User: The target is L-ectoine synthase from Pseudomonas: MFVRNKSDIEKTAHFVEWGAGTSHRLLTEKDGMGYTVCHTVVRAGTESLLHYRNHLEACYCIAGEGEIEDMEGNVYPIRPGDIYVLDQHDRHYLRGGKDQDLILVSVFNPPLKGDERHNLNDASGSAY
The starting nanobody is: EVQLVESGGGLVQPGGSLRLSCAASGRTKNIYAMAWFRQAPGQEREFVAGIIVSDGSTLYADSVRGRFTNSRDNSKNTLYLQMNSLRAEDTAVYYCAALVAIGDEDEDPFDYMDYWGQGTLVTVSS

Predicted structure:
Amino acid sequence: MFVRNKSDIEKTAHFVEWGAGTSHRLLTEKDGMGYTVCHTVVRAGTESLLHYRNHLEACYCIAGEGEIEDMEGNVYPIRPGDIYVLDQHDRHYLRGGKDQDLILVSVFNPPLKGDERHNLNDASGSAY
Amino acid sequence: EVQLVESGGGLVQPGGSLRLSCAASGRTKNIYAMAWFRQAPGQEREFVAGIIVSDGSTLYADSVRGRFTNSRDNSKNTLYLQMNSLRAEDTAVYYCAALVAIGDEDEDPFDYMDYWGQGTLVTVSS
């Protein structure tokens, strides 16, 4: 049994920032739970095309607003209390709100290692 | 969607140099990574060099490290491959590729690419 706070991991490799948001990986593969849990921020006014080919994902909205769009052009607004589920490894657009960040609890199975960043300068060939 | 057009291929003697270009068009603002791959006759396609757009980090296959330089002109959305000290084993069709859909970038950003060019032939022979 343990307790972990988002701030405890902000200075570690389990905090990842991309241009459209942040991911605090609060549970990772090494924790042995069979899944990853993240605090995810999708910044207001941003759009990302996402495709997790190696993990199923479910995201629960805890604050803010945004939307998700499938590859057929169907757009779903996301509000606090909504969960969206990528149960077919679905390629999708994810957008923060116009004026508000979209704040999610993201769950992955199988788990992420939590520090998967490709280090191009240290790798030899296609190594991870 | 993103379109990729390679150019600069041709015939060159061993020890020579070529510069390949890949012009990206379409929805290029969301490109996360770009790369060069090559395929020799009877061989599987192999990674040559890659770049992460946001920070300019580059990765090279061991067979080309020190001879090839991968670079990108952000203002023109163009990826370059400067190939020096060319050898007969560098003969291949060279493909440009781009990754736009993120998610698996935490693993190997060059293991899967969303968009591919049609390729440009490089022949190294005397």
How does it sit on the target?

Model: It has no reliably predicted position. All structures and binding effects here are computed estimates, untested by experiment. Residues are numbered sequentially along each chain, without an antibody numbering scheme.

User: The first candidate is S54->F, in the binder's CDR2, with no dependable contacts known for the serine. Is it likely to strengthen binding?

Model: Yes, likely, and it becomes the incumbent, the best design so far and the base for further mutations. F54 rests against target E17, W18 and G19. Its broad ring may supply an anchor that serine is too small to offer.

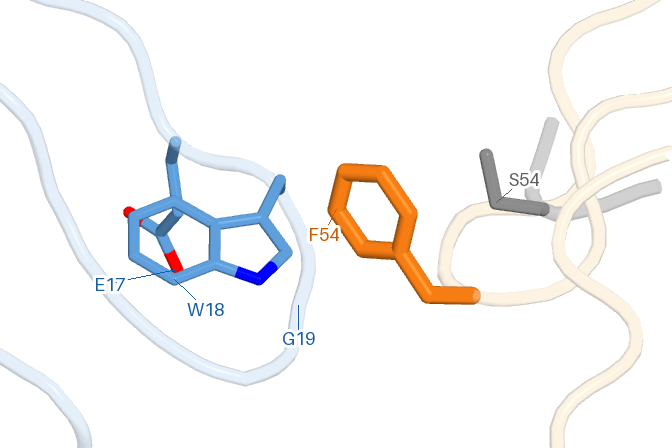
S54->F beside target E17, W18 and G19, with the old side chain gray, the new one orange and target residues blue. The close-ups each come from a single predicted structure, whose polar contacts are dashed; the discussion ignores those that don't recur across predictions.

User: In CDR1, binder N30 hydrogen-bonds to target E47, including its backbone. Is N30->L harmful or helpful?

Model: Helpful, the predictions suggest, so it is kept. L30 lies against target E47 and S48, and the binder shifts, bringing its E105 near target E116. Nonpolar packing may be worth more here than hydrogen bonds that water could also provide.

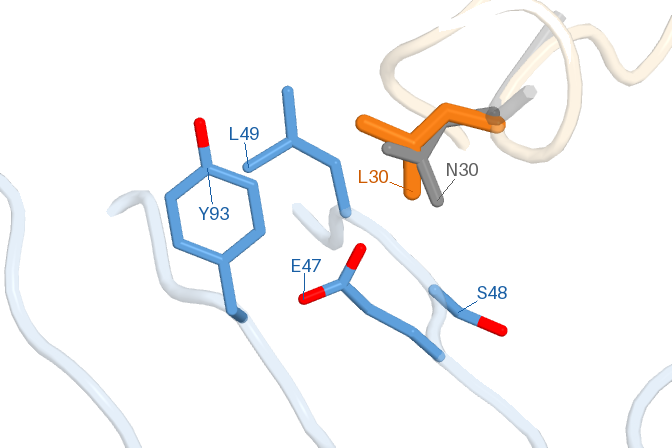
N30->L with target E47, S48, L49 and Y93.

User: That E105, in CDR3, touches target L112 and the similarly charged E116. Is the E105->P variant predicted to be a stronger binder than the incumbent?

Model: Yes, it is predicted to be stronger, and it takes over. P105 nestles against target Y52 and L112. The binder moves again, and its D104 gains a hydrogen bond to the backbone of target H55. Proline plausibly removes charge repulsion while stiffening the loop.

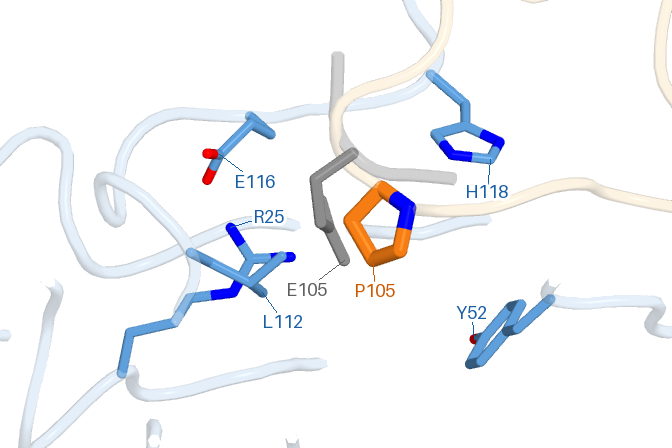
E105->P among target R25, Y52, L112, E116 and H118.

User: Binder D114, in CDR3, only grazes target R91. Is the D114->E variant predicted to bind more weakly than the incumbent, or more strongly?

Model: Probably neither; they are modeled as roughly equal, so D114 stays. The longer glutamate forms a salt bridge with R91, but the cost of shedding water may cancel the attraction.

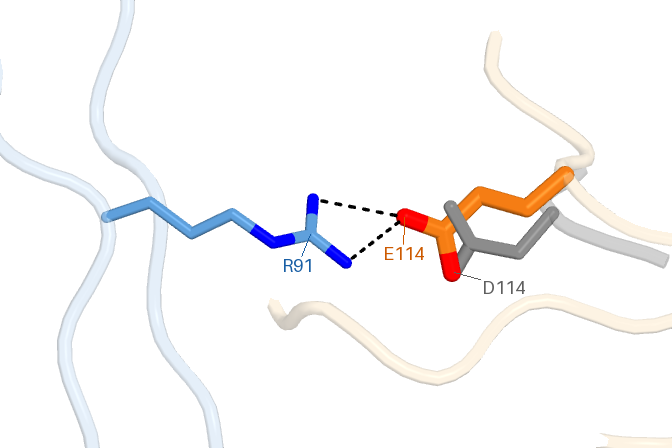
D114->E with target R91.

User: Binder F54 rests on target E17, W18 and G19, while in CDR3, V100 contacts target L49 and F110 brushes target L120. What do F54->R, V100->F and F110->L together do to binding?

Model: They greatly weaken predicted binding, and all are discarded. R54 hydrogen-bonds to the backbone of target G19 and touches A20, but leaves E17 and W18. F100 hardly reaches L49, while L110 settles against target L120 and A123. Losing the aromatic anchor is a plausible cause, though no single mutation can be blamed.

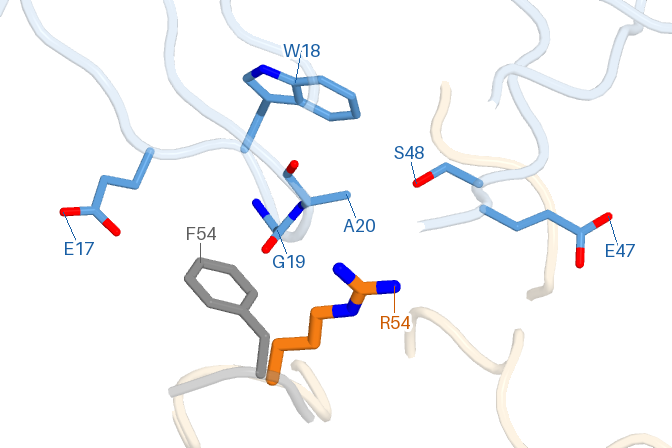
F54->R with target E17, W18, G19, A20, E47 and S48.

User: Binder L30 leans on target E47. Would the L30->Y variant hurt the binder's grip?

Model: Yes, it is expected to weaken binding, so L30 stays. Tyrosine hydrogen-bonds to E47 and reaches target Y93, but the binder shifts, separating its F54 from target E17 and its V100 from target L49. The ring may be too bulky. Both asparagine and tyrosine hydrogen-bond here, yet both trail leucine.

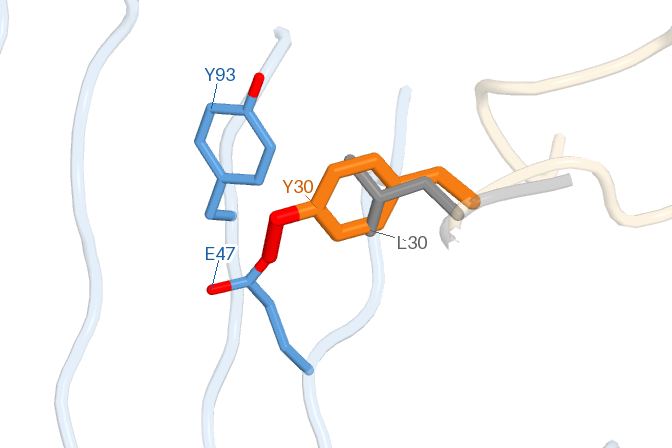
L30->Y with target E47 and Y93.

User: Binder I52, in CDR2, makes only glancing contact with target L120. Is I52->S likely to strengthen binding?

Model: No, it probably weakens it, and is dropped. Serine grazes L120 too, so the contacts offer little explanation. Isoleucine's nonpolar bulk may help support the loop.

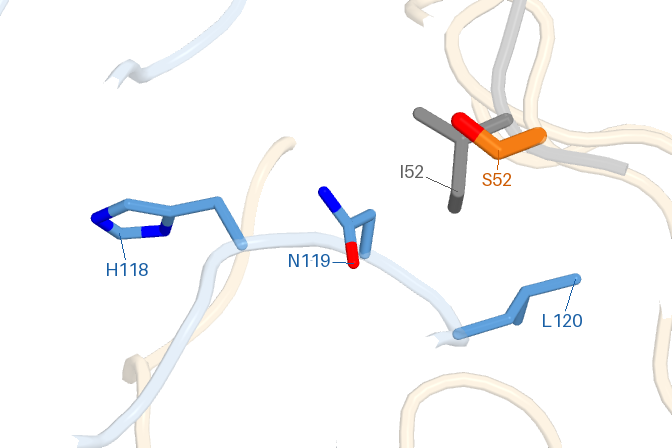
I52->S near target H118, N119 and L120.

User: Binder T58, also in CDR2, has no lasting contact with the target. Is T58->L harmful or helpful?

Model: Neither, going by the predictions, so T58 remains. Leucine just skims target A127, presumably burying too little surface to matter.

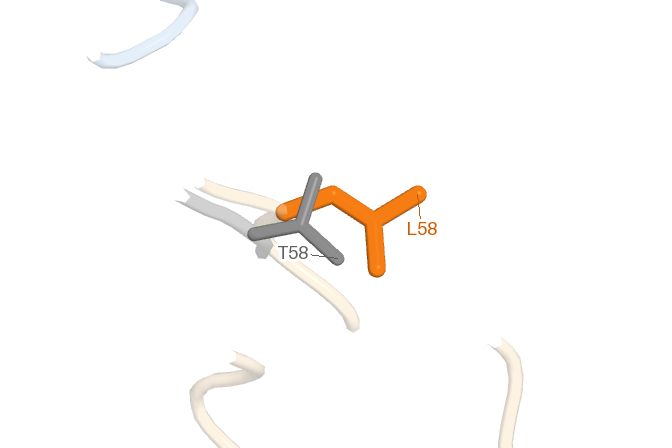
T58->L, with no target residue near enough to be drawn.

User: In CDR3, binder V100 contacts target L49, Y112 lies against target R53, and D114 grazes target R91. Is a variant combining V100->L, Y112->F and D114->E expected to be a stronger binder than the incumbent?

Model: Yes, it is computed to be stronger, and all three carry forward. L100 only brushes L49, F112 stays against R53, and E114 forms its salt bridge with R91. Binder I102 also gains contact with target W18, and binder P105 with target R25, so the loop may be better seated. D114->E alone is neutral, which suggests the other mutations or the combination matter, but the credit cannot be divided.

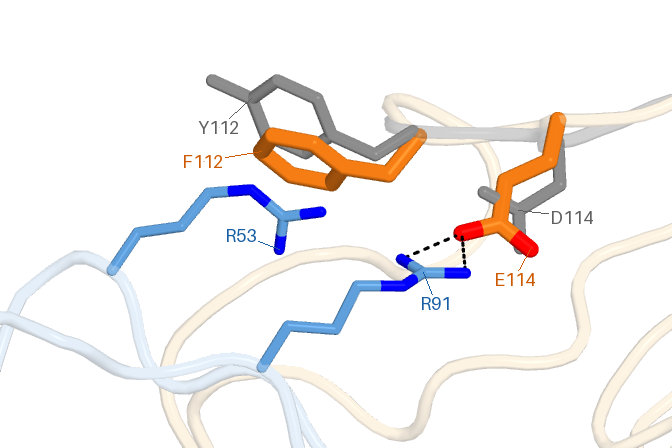
Y112->F and D114->E with target R53 and R91.

User: Binder F110 now rests on target L120. Would the F110->Y variant be expected to bind more weakly than the incumbent, or more strongly?

Model: Probably neither; predicted binding is about equal, and F110 is retained. Tyrosine holds no consistent contact, and binder S57 also loses L120. These contacts seem to contribute little.

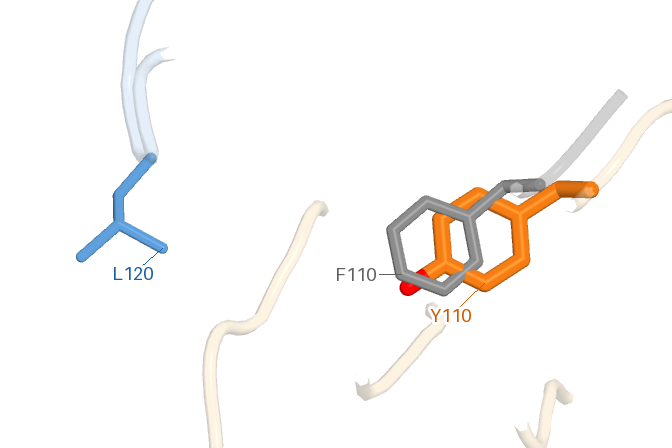
F110->Y with target L120.

User: Binder D108, in CDR3, has no stable partner on the target. What does D108->N do to binding?

Model: Nothing notable; modeled binding holds steady, so D108 stays. Asparagine merely grazes target Y128, and the charge at this peripheral position appears unimportant.

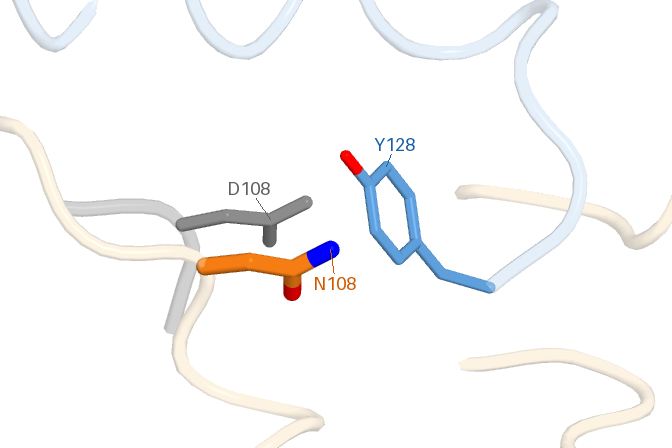
D108->N with target Y128.

User: Binder S57, in CDR2, touches target L120. Would the S57->F variant hurt the binder's grip?

Model: No, binding should hold steady in the model, and the incumbent stands. F57 covers target L120 and N121, and binder D55 gains a salt bridge with target R117, but binder L59 loses L120. The gains and losses may offset each other.

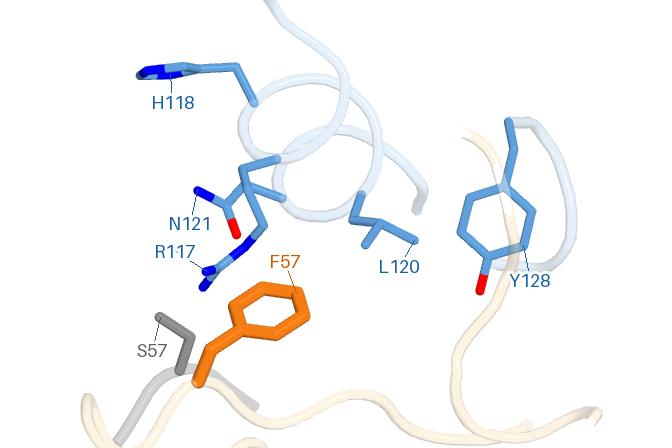
S57->F with target R117, H118, L120, N121 and Y128.

User: Binder A101, in CDR3, sits against target L49. Is A101->S likely to strengthen binding?

Model: No, it probably weakens it, so alanine stays. Serine keeps the L49 contact and adds a hydrogen bond to target R91. That bond may not repay the cost of tucking a hydroxyl beside a nonpolar side chain.

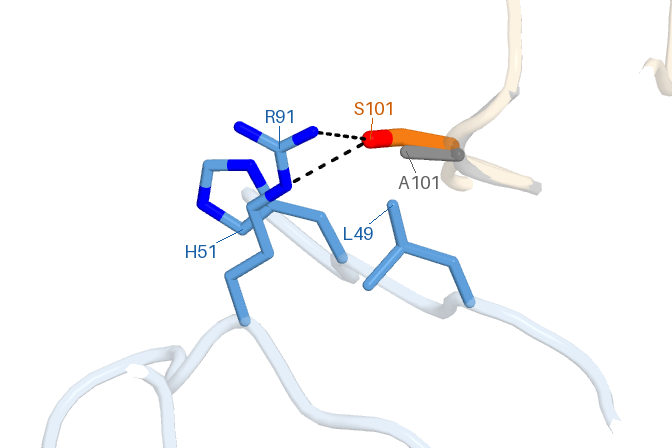
A101->S with target L49, H51 and R91.

User: In the incumbent, binder T58 lightly touches target L120 and N121. Is T58->V harmful or helpful?

Model: Apparently neither in the predictions, and it is not adopted. Valine makes no persistent contact. With leucine also neutral, this position seems to matter little to the interface.

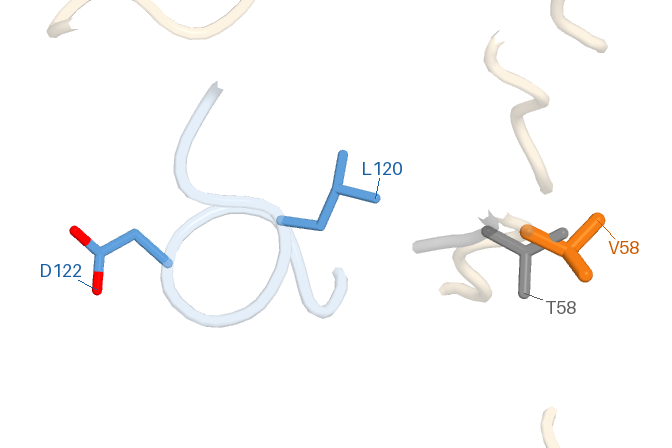
T58->V near target L120 and D122.

User: Binder F112 lies against target R53. Is the F112->R variant modeled as a stronger binder than the incumbent?

Model: No, it is predicted to be weaker, and F112 remains. Arginine still touches R53 but brings two positive charges together. Repulsion probably replaces the favorable pairing of an aromatic ring with a cation.

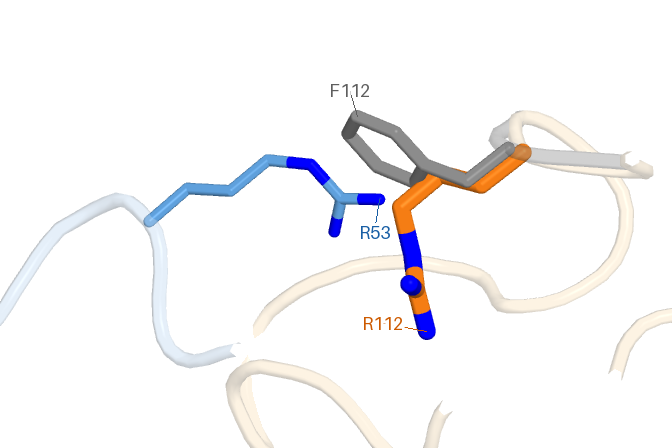
F112->R with target R53.

User: Back at binder A101, against target L49, is the A101->V variant predicted to bind more weakly than the incumbent, or more strongly?

Model: More weakly, the predictions suggest, so it is set aside. Valine touches target L50 and H51 as well as L49, but the extra contact may amount to crowding. Taken with the serine result, this points to a spot suited to something both small and nonpolar.

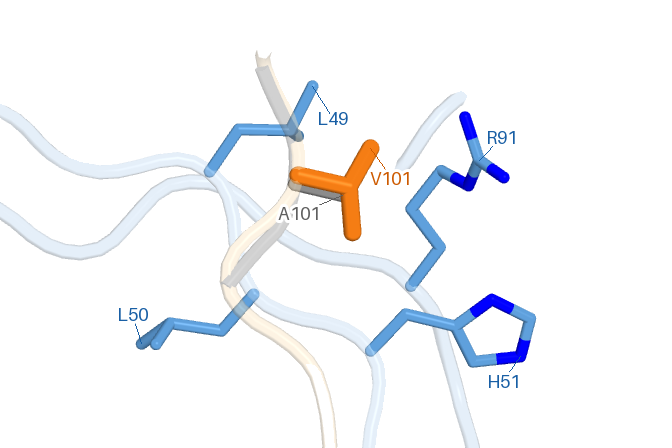
A101->V with target L49, L50, H51 and R91.

User: Which design is best overall?

Model: The one carrying N30->L, S54->F, V100->L, E105->P, Y112->F and D114->E. It has a confidently modeled interface and is predicted to bind far better than the start.
Its sequence is: EVQLVESGGGLVQPGGSLRLSCAASGRTKLIYAMAWFRQAPGQEREFVAGIIVFDGSTLYADSVRGRFTNSRDNSKNTLYLQMNSLRAEDTAVYYCAALLAIGDPDEDPFDFMEYWGQGTLVTVSS

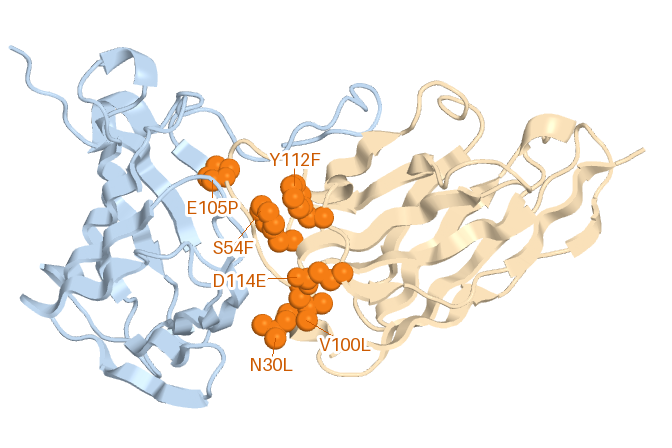
The whole final complex, with the target pale blue, the binder pale orange and side chains that differ from the start as orange spheres.

User: What does this target want from a binder?

Model: The predictions favor well-fitted, largely nonpolar side chains: an aromatic ring at binder position 54 against target E17 to G19, leucine at 30 against target E47 and S48, and isoleucine at 52 by target H118 and L120. In CDR3 they favor alanine at 101 against target L49, proline at 105 against target Y52 and L112, and an uncharged ring at 112 against target R53.

Other modeled contacts are not tested by mutation. Binder I102 makes backbone hydrogen bonds with target L49 and H51, and binder D104 bonds to the target backbone from R53 to H55. Binder R27 and E107 form salt bridges with target E47 and R53, respectively.

The predictions argue against a bulky ring at binder position 30, serine at 52, anything larger or more polar at 101, glutamate at 105 and positive charge at 112. The single mutations tried at 57, 58, 108, 110 and 114 change little. An added hydrogen bond or salt bridge is not enough by itself to improve predicted binding here.